Substitutions in a nanobody directed at a MarR family regulator

The nanobody covers a surface made of two neighboring parts of its target, a transcriptional regulator of the MarR family. One part is helical, and the other is a pair of strands joined by a proline-rich loop.

Target sequence, which may be one domain of the protein: MNNIDPVELTKGLPGIPCPIAKTLDVISTKWTFLIIRDLLIEGTLRFSDLQKSMDGISPKTLSLRLKELESQGIITRKVYPEVPPRVEYTLTDKGKQLEGIFIELKRFGLSL

Starting nanobody (VHH), 112 residues: EVQLVESGGGLVQAGGSLRLSCVASGIDIEDFTMAWYRQPPGNERDWVATIVDDVIGYADSVKGRFTVSRDNAKNTLYLQMNSLEPEDTATYYCWDEDIDIWGQGTLVTVSS

Predicted complex (target, then binder):
Amino acid sequence: MNNIDPVELTKGLPGIPCPIAKTLDVISTKWTFLIIRDLLIEGTLRFSDLQKSMDGISPKTLSLRLKELESQGIITRKVYPEVPPRVEYTLTDKGKQLEGIFIELKRFGLSL
Amino acid sequence: EVQLVESGGGLVQAGGSLRLSCVASGIDIEDFTMAWYRQPPGNERDWVATIVDDVIGYADSVKGRFTVSRDNAKNTLYLQMNSLEPEDTATYYCWDEDIDIWGQGTLVTVSS
Repeated sequence: MNNIDPVELTKGLPGIPCPIAKTLDVISTKWTFLIIRDLLIEGTLRFSDLQKSMDGISPKTLSLRLKELESQGIITRKVYPEVPPRVEYTLTDKGKQLEGIFIELKRFGLSL
Repeated sequence: EVQLVESGGGLVQAGGSLRLSCVASGIDIEDFTMAWYRQPPGNERDWVATIVDDVIGYADSVKGRFTVSRDNAKNTLYLQMNSLEPEDTATYYCWDEDIDIWGQGTLVTVSS
């Protein structure tokens, strides 16, 4: 288990966000968190799979969140040129690194 | 609310051409898997074409005669139909595969 010096967590530079704040920008919304969770569990999903698991999400919101995660390098969107073509979503290696963070967030949440 | 509205159907002689339009609202079609289907009188809906990103697939029966395209500024999906045959007579539907939403259809009748 790595020990992190709390003083290092508070270091900031003018105009440059801290590393924790950058992580929060990735996982800050309920929908983004659930997308990453579902992909960690299932590996590969389609748009309709994600929409069904996230009751109440609009297609526009889901599309926007997926585009954000893709632009951040957290997920990959693959178009398979089959007949007819299909689209699937998976986590990148970078995205899979979030698994440990999700486990610790769950552990803390259970203590509340 | 997501809506798809087809237009451009009509009566055309065999060998002729027709362009169908599908105007979308509530989504940006460039972000979704969009398709054309057709339902000949008394038959099931048959796949015609699918476009997602820059990947396009066509049913064998229309390949070389039909072209699907998008105009993202107008949020409109097109189906250009050339060398029409009486067997192309059908109601043509626009479909968003990702969210399973259909338009109401536009009738194409090809006379000999």

Residues are numbered sequentially along each chain, not by an antibody numbering scheme. All structures and outcomes here are computed predictions, and none is a laboratory measurement. Each variant carries one substitution and is compared with the baseline, the best design up to that point.

The first variant changes the binder's Gly57 to Pro in CDR2, where the glycine only grazes Pro85 in the target's loop. Predicted binding is reduced. The proline packs against Pro85, but the binder's Val52 loses target Val87, and its Val55 loses Val79 and Pro85. The rigid ring probably shifts CDR2, costing more packing than it adds.

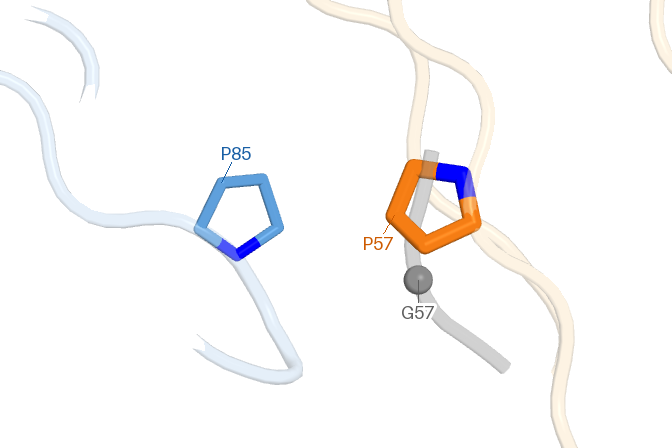
Gly57 to Pro beside target Pro85, with the old side chain in gray, the new one in orange and target residues in blue, as in all close-ups. Each close-up shows one of several predicted models, with close polar atoms joined by dashes; the discussion ignores those that don't recur across predictions.

In CDR1, the substitution Thr33 to Leu replaces a residue in marginal contact with target Val87. Predicted binding is essentially unchanged, and the baseline keeps threonine. The leucine lies against target Arg86, so there appears to be room for it, though little to gain from the contact.

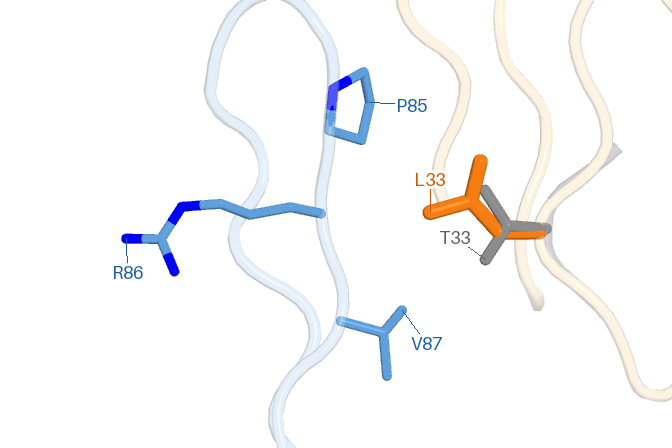
Thr33 to Leu, shown with target Pro85, Arg86 and Val87.

The binder's Val52, in CDR2, rests on Val79 and Val87 of the target's two strands. Changing Val52 to Leu gives a variant that scores far below the baseline. No reliable pose is obtained, so new contacts cannot be assigned. Leucine is longer and branches farther from the backbone, and it may not fit a space that suits valine.

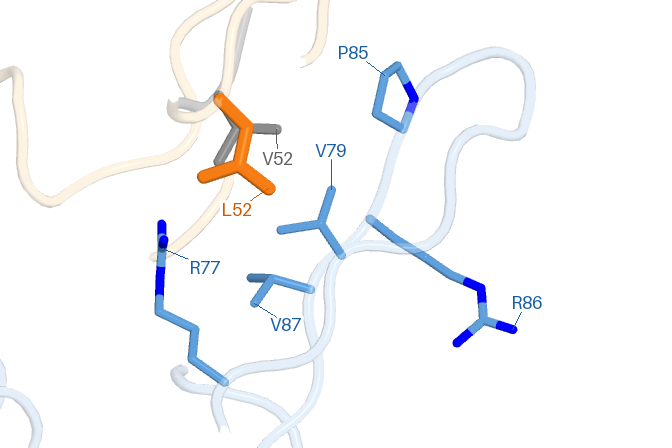
Val52 to Leu among target Arg77, Val79, Pro85, Arg86 and Val87.

Nearby in CDR2, Val55 to Tyr alters a side chain that packs against target Val79, Pro81 and Pro85. This variant scores below the baseline. The tyrosine keeps all three partners, and the binder's framework Trp47 gains contact with Pro85. These contacts do not explain the decline, although the larger ring may fit the surface less well.

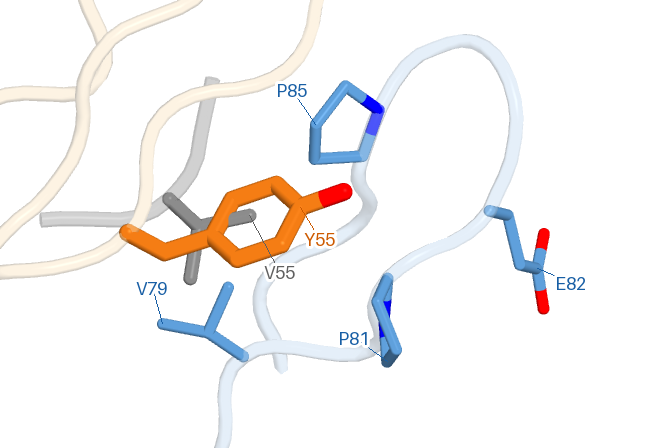
Val55 to Tyr, with target Val79, Pro81, Glu82 and Pro85.

Returning to CDR1, Thr33 to Gln puts a longer polar side chain where threonine just reaches target Val87. The result is reduced predicted binding. The glutamine forms a hydrogen bond to the backbone of target Pro85, but that bond may not repay the cost of fixing a flexible side chain and removing water from its amide.

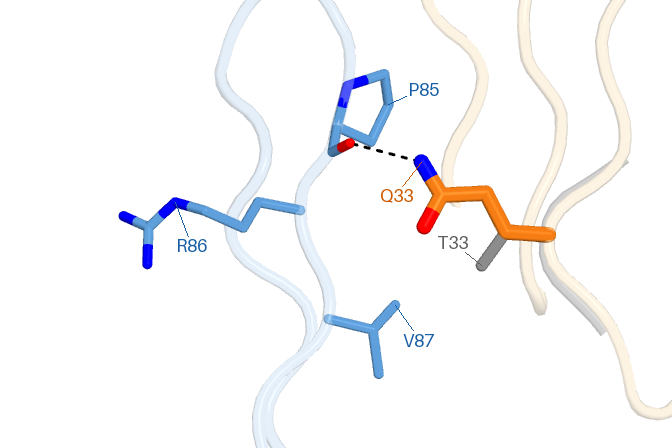
Thr33 to Gln near target Pro85, Arg86 and Val87.

Asp53 of the binder's CDR2 forms a salt bridge with Arg77 on a target strand. With Asp53 to Glu, predicted binding is reduced, and the complex cannot be modelled with confidence. The negative charge is retained, so the likely problem is geometry: an extra methylene may carry the carboxylate past its best position against the arginine.

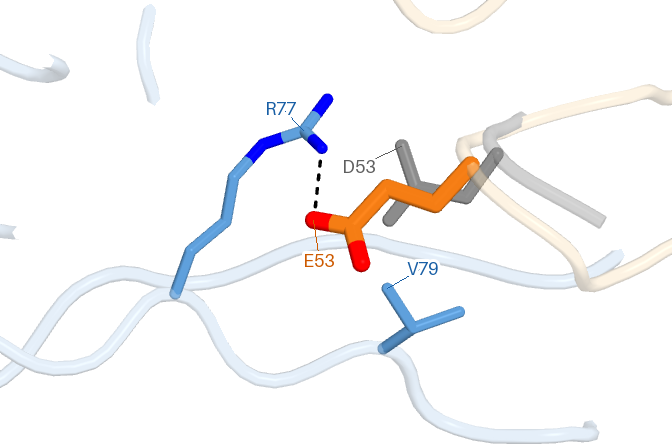
Asp53 to Glu beside target Arg77 and Val79.

In CDR3, Ile99 to Leu rearranges a side chain that contacts Phe47 and Pro59 in the target's helical region. The variant falls below the baseline in predicted binding. Leucine touches the same two residues, so the contacts alone give no reason. Since the two side chains are isomers, the site probably distinguishes their shapes and favors branching next to the backbone.

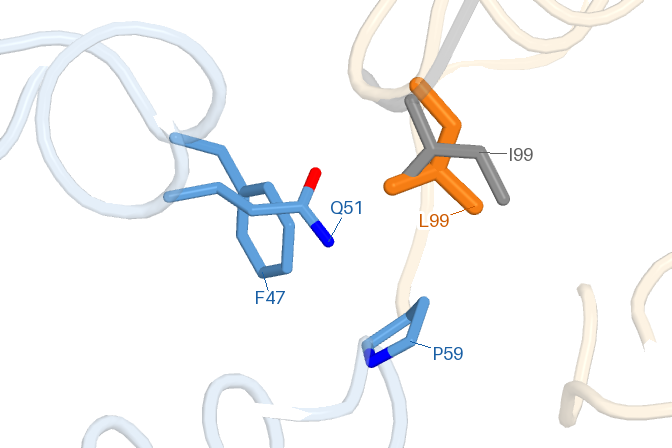
Ile99 to Leu, shown with target Phe47, Gln51 and Pro59.

The binder's Asp31, in CDR1, lies against Lys67 of a target helix and forms a salt bridge with it. After the substitution Asp31 to Gln, the design scores below the baseline. The glutamine only brushes target Ser63, Lys67 and Arg77. It seems to give up the charge pair without supplying any firm contact in exchange.

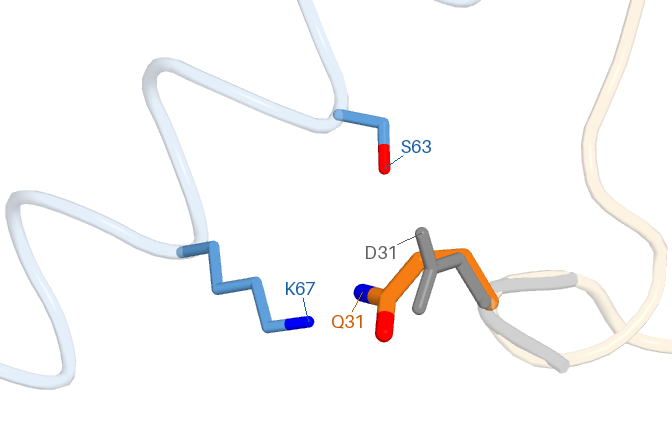
Asp31 to Gln next to target Ser63 and Lys67.

At the adjacent CDR1 position, Phe32 to Leu removes a ring that sits against target Phe47, Pro59 and Ser63. Predicted binding is sharply reduced, and the binder has no dependable placement. Leucine is hydrophobic too, but it is smaller and lacks the flat face that probably lets phenylalanine span this helical patch.

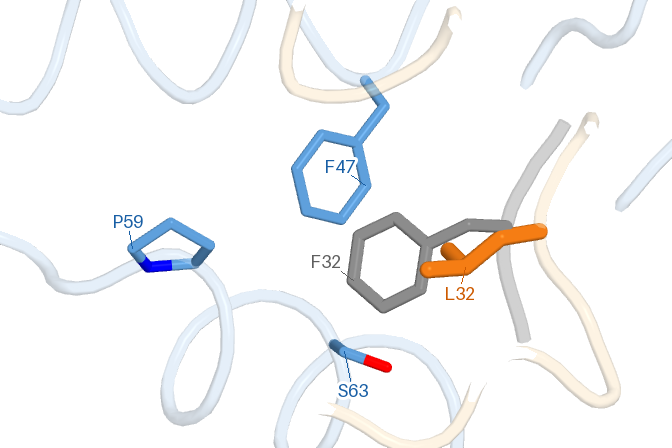
Phe32 to Leu among target Phe47, Pro59 and Ser63.

Thr33 to Ala shortens the CDR1 side chain that lightly touches target Val87. The alanine variant scores below the baseline. The faint contact with Val87 persists, leaving no visible cause at the interface. Since leucine is tolerated and glutamine is not, position 33 may prefer a branched side chain with some nonpolar bulk, perhaps to support the binder's own structure.

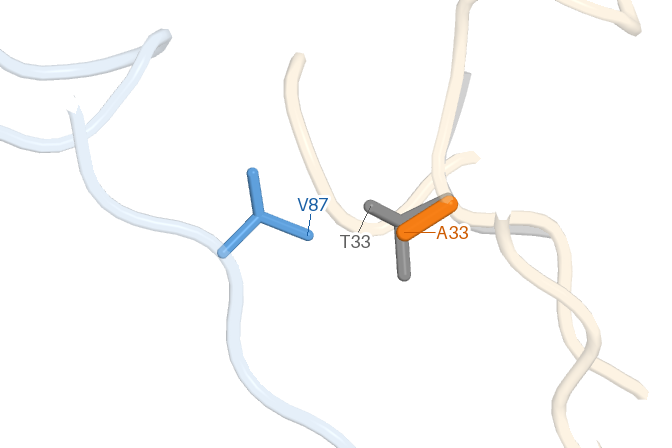
Thr33 to Ala beside target Val87.

Asp31 to Tyr places an aromatic ring at the CDR1 position that packs on target Lys67 and pairs with its charge. Predicted binding is improved, and Tyr31 enters the baseline. The tyrosine packs against target Phe47, Ser63, Lys67, Arg77 and Tyr89, with hydrogen bonds to the Arg77 backbone and to Tyr89. It thus links the helical region to the strands. Both glutamine and tyrosine give up the salt bridge, but only tyrosine appears to fill this space well enough to outweigh the loss.

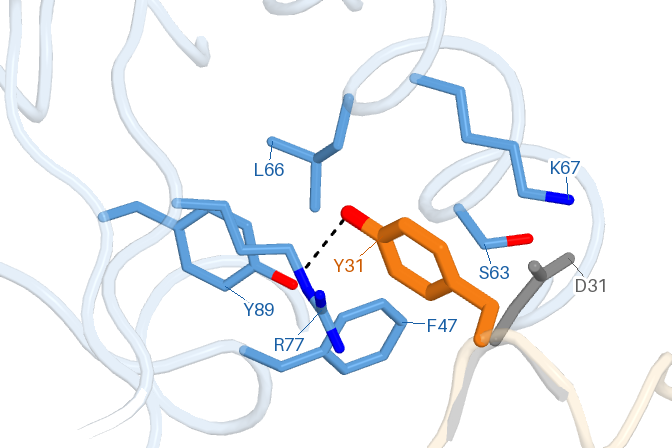
Asp31 to Tyr, with target Phe47, Ser63, Leu66, Lys67, Arg77 and Tyr89.

On this baseline, Gly57 to Tyr adds a ring in CDR2 where glycine makes slight contact with target Pro85. The design scores far below the baseline. Tyr57 packs on target Val79 and Pro85, and the binder's Trp47 also reaches Pro85. Elsewhere, however, Tyr31 loses its packing on target Phe47 and Arg77 and its hydrogen bond to Tyr89, while the binder's Asp53 comes close to the like charge of target Glu70. The bulky ring apparently moves the whole binder, disturbing contacts well away from the substitution.

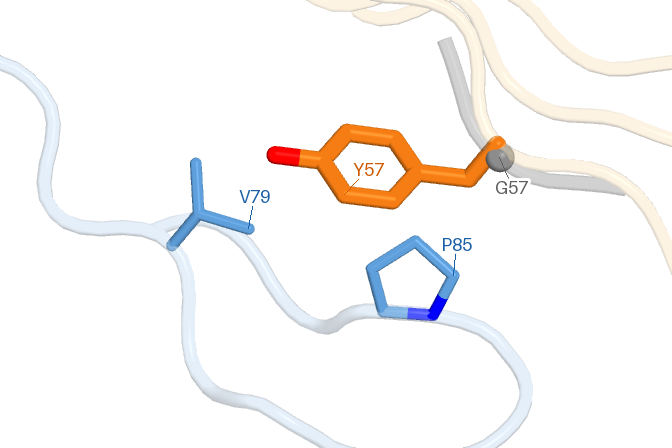
Gly57 to Tyr near target Val79 and Pro85, with the old binder laid onto the new pose.

Ile99 to His introduces a polar ring at the CDR3 position facing target Phe47 and Pro59. A large reduction in predicted binding follows, and the pose becomes uncertain. Histidine differs from isoleucine in both shape and polarity, and either could be unfavorable on this nonpolar patch.

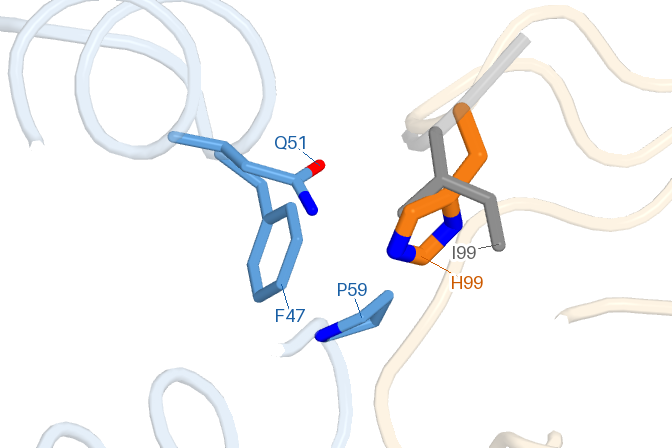
Ile99 to His, shown with target Phe47, Gln51 and Pro59.

In CDR2, Asp53 to Leu exchanges the acidic partner of target Arg77 for a hydrocarbon of similar shape. Predicted binding is greatly reduced, with no trustworthy model of the complex. Leucine cannot form the salt bridge. Together with the smaller decline for glutamate, this suggests that charge matters here and that the short reach of aspartate matters as well.

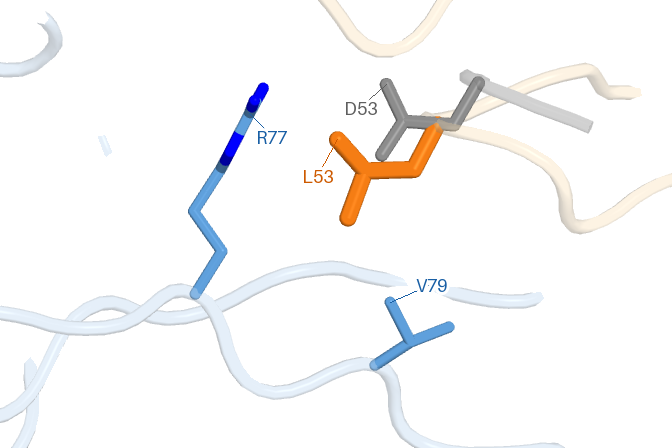
Asp53 to Leu beside target Arg77 and Val79.

Gly57 to Gln gives a flexible polar side chain to the CDR2 position that skims target Pro85. This variant scores above the baseline and replaces it, so Tyr31 and Gln57 are both carried forward. The glutamine forms hydrogen bonds to the backbone of target Pro81 and Glu82 and packs against Val83 and Pro85. Prolines cannot donate backbone hydrogen bonds, so a loop rich in them tends to leave carbonyls available to an amide. Unlike proline or tyrosine, glutamine seems able to follow this loop without displacing other contacts.

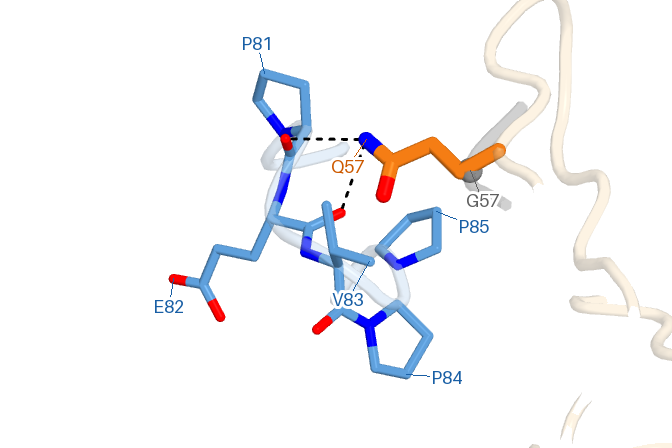
Gly57 to Gln along target Pro81, Glu82, Val83, Pro84 and Pro85.

At the start of CDR1, Gly26 to Ser modifies a residue that is scarcely in contact with target Lys60. The substitution leaves predicted binding about unchanged and is not kept. Serine approaches Lys60 just as loosely, which is consistent with a position on the rim of the interface.

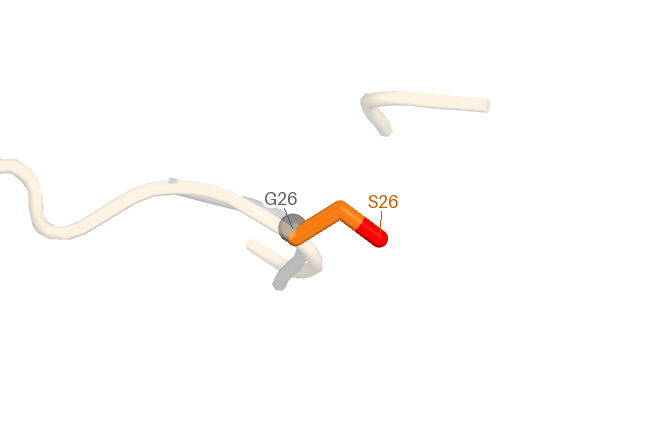
Gly26 to Ser, with no target residue close enough to be drawn.

Ile99 to Phe enlarges the CDR3 side chain that rests on target Phe47 and Pro59 while keeping it nonpolar. The variant scores far below the baseline, and its position on the target is not confidently predicted. Leucine, histidine and phenylalanine all do worse than isoleucine, the rings by the most. A tight requirement for shape would account for all three.

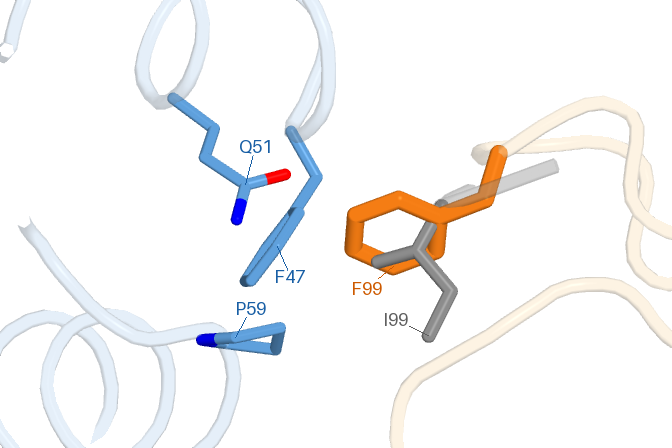
Ile99 to Phe, shown with target Phe47, Gln51 and Pro59.

Also in CDR3, Glu97 to Lys reverses the charge of a residue that forms a salt bridge with target Arg46. Predicted binding is improved, and Lys97 joins the baseline. The lysine packs against Pro84 in the target's loop. The salt bridge is gone, as are the contacts of the binder's Phe32 with Pro59, Val52 with Val87 and Val55 with Pro85. The contacts do not clearly explain the gain, though the salt bridge may have been worth less than laying the lysine's long chain against the proline.

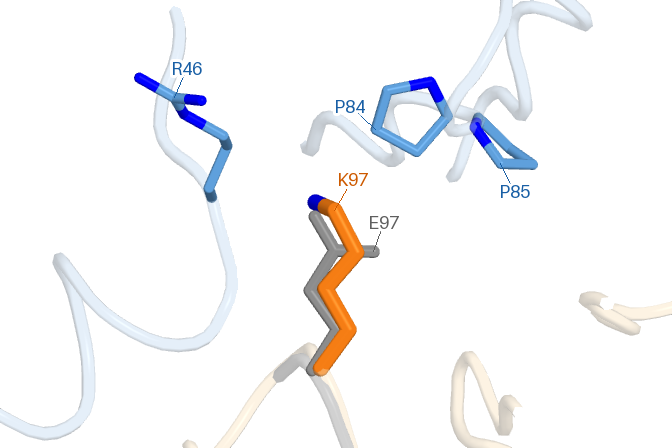
Glu97 to Lys, with target Arg46, Pro84 and Pro85.

The best design overall combines Asp31 to Tyr, Gly57 to Gln and Glu97 to Lys. It scores far above the starting nanobody, and its interface is predicted with confidence. In this model, Tyr31 also reaches target Leu66, the binder's Asp28 forms a salt bridge with Lys67, and its framework Val2 lies against Pro59.

Final sequence: EVQLVESGGGLVQAGGSLRLSCVASGIDIEYFTMAWYRQPPGNERDWVATIVDDVIQYADSVKGRFTVSRDNAKNTLYLQMNSLEPEDTATYYCWDKDIDIWGQGTLVTVSS

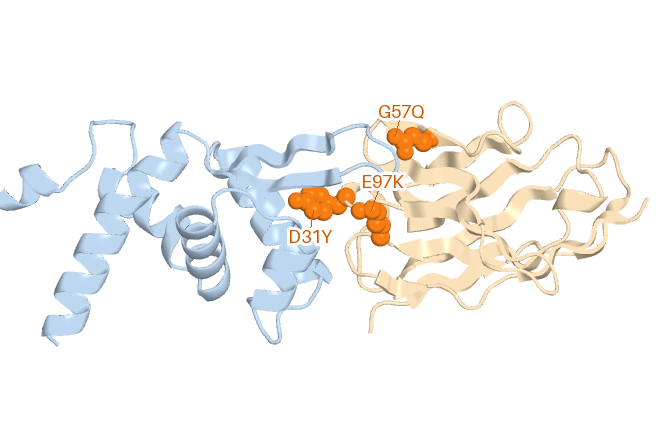
The whole final complex, with the target in pale blue, the binder in pale orange and the side chains that differ from the start as orange spheres.

The predictions favor a binder that engages both the helical region and the strands with their loop. On the helical side, they favor Phe32 against target Phe47 and Ser63, Ile99 against Phe47 and Pro59, and a tyrosine at position 31 that packs between helix and strands and forms hydrogen bonds to Arg77 and Tyr89. On the strand side, they favor the short acidic Asp53 opposite target Arg77 and compact valines at positions 52 and 55. The target's loop is best matched by long, flexible side chains, with Gln57 bonding to its backbone and Lys97 lying against Pro84, alongside the binder's Trp47 and Thr50 on Val83 and Pro85.

The predictions argue against rings at binder positions 55, 57 and 99, against glutamine at 31 or 33 and alanine at 33, and against even conservative substitutions at 32, 52, 53 and 99. Serine at 26 and leucine at 33 are tolerated without benefit. An added contact is not favored when it displaces others, and a salt bridge is not always worth keeping: the one from Asp53 appears important, whereas those from positions 31 and 97 can give way to a suitable side chain.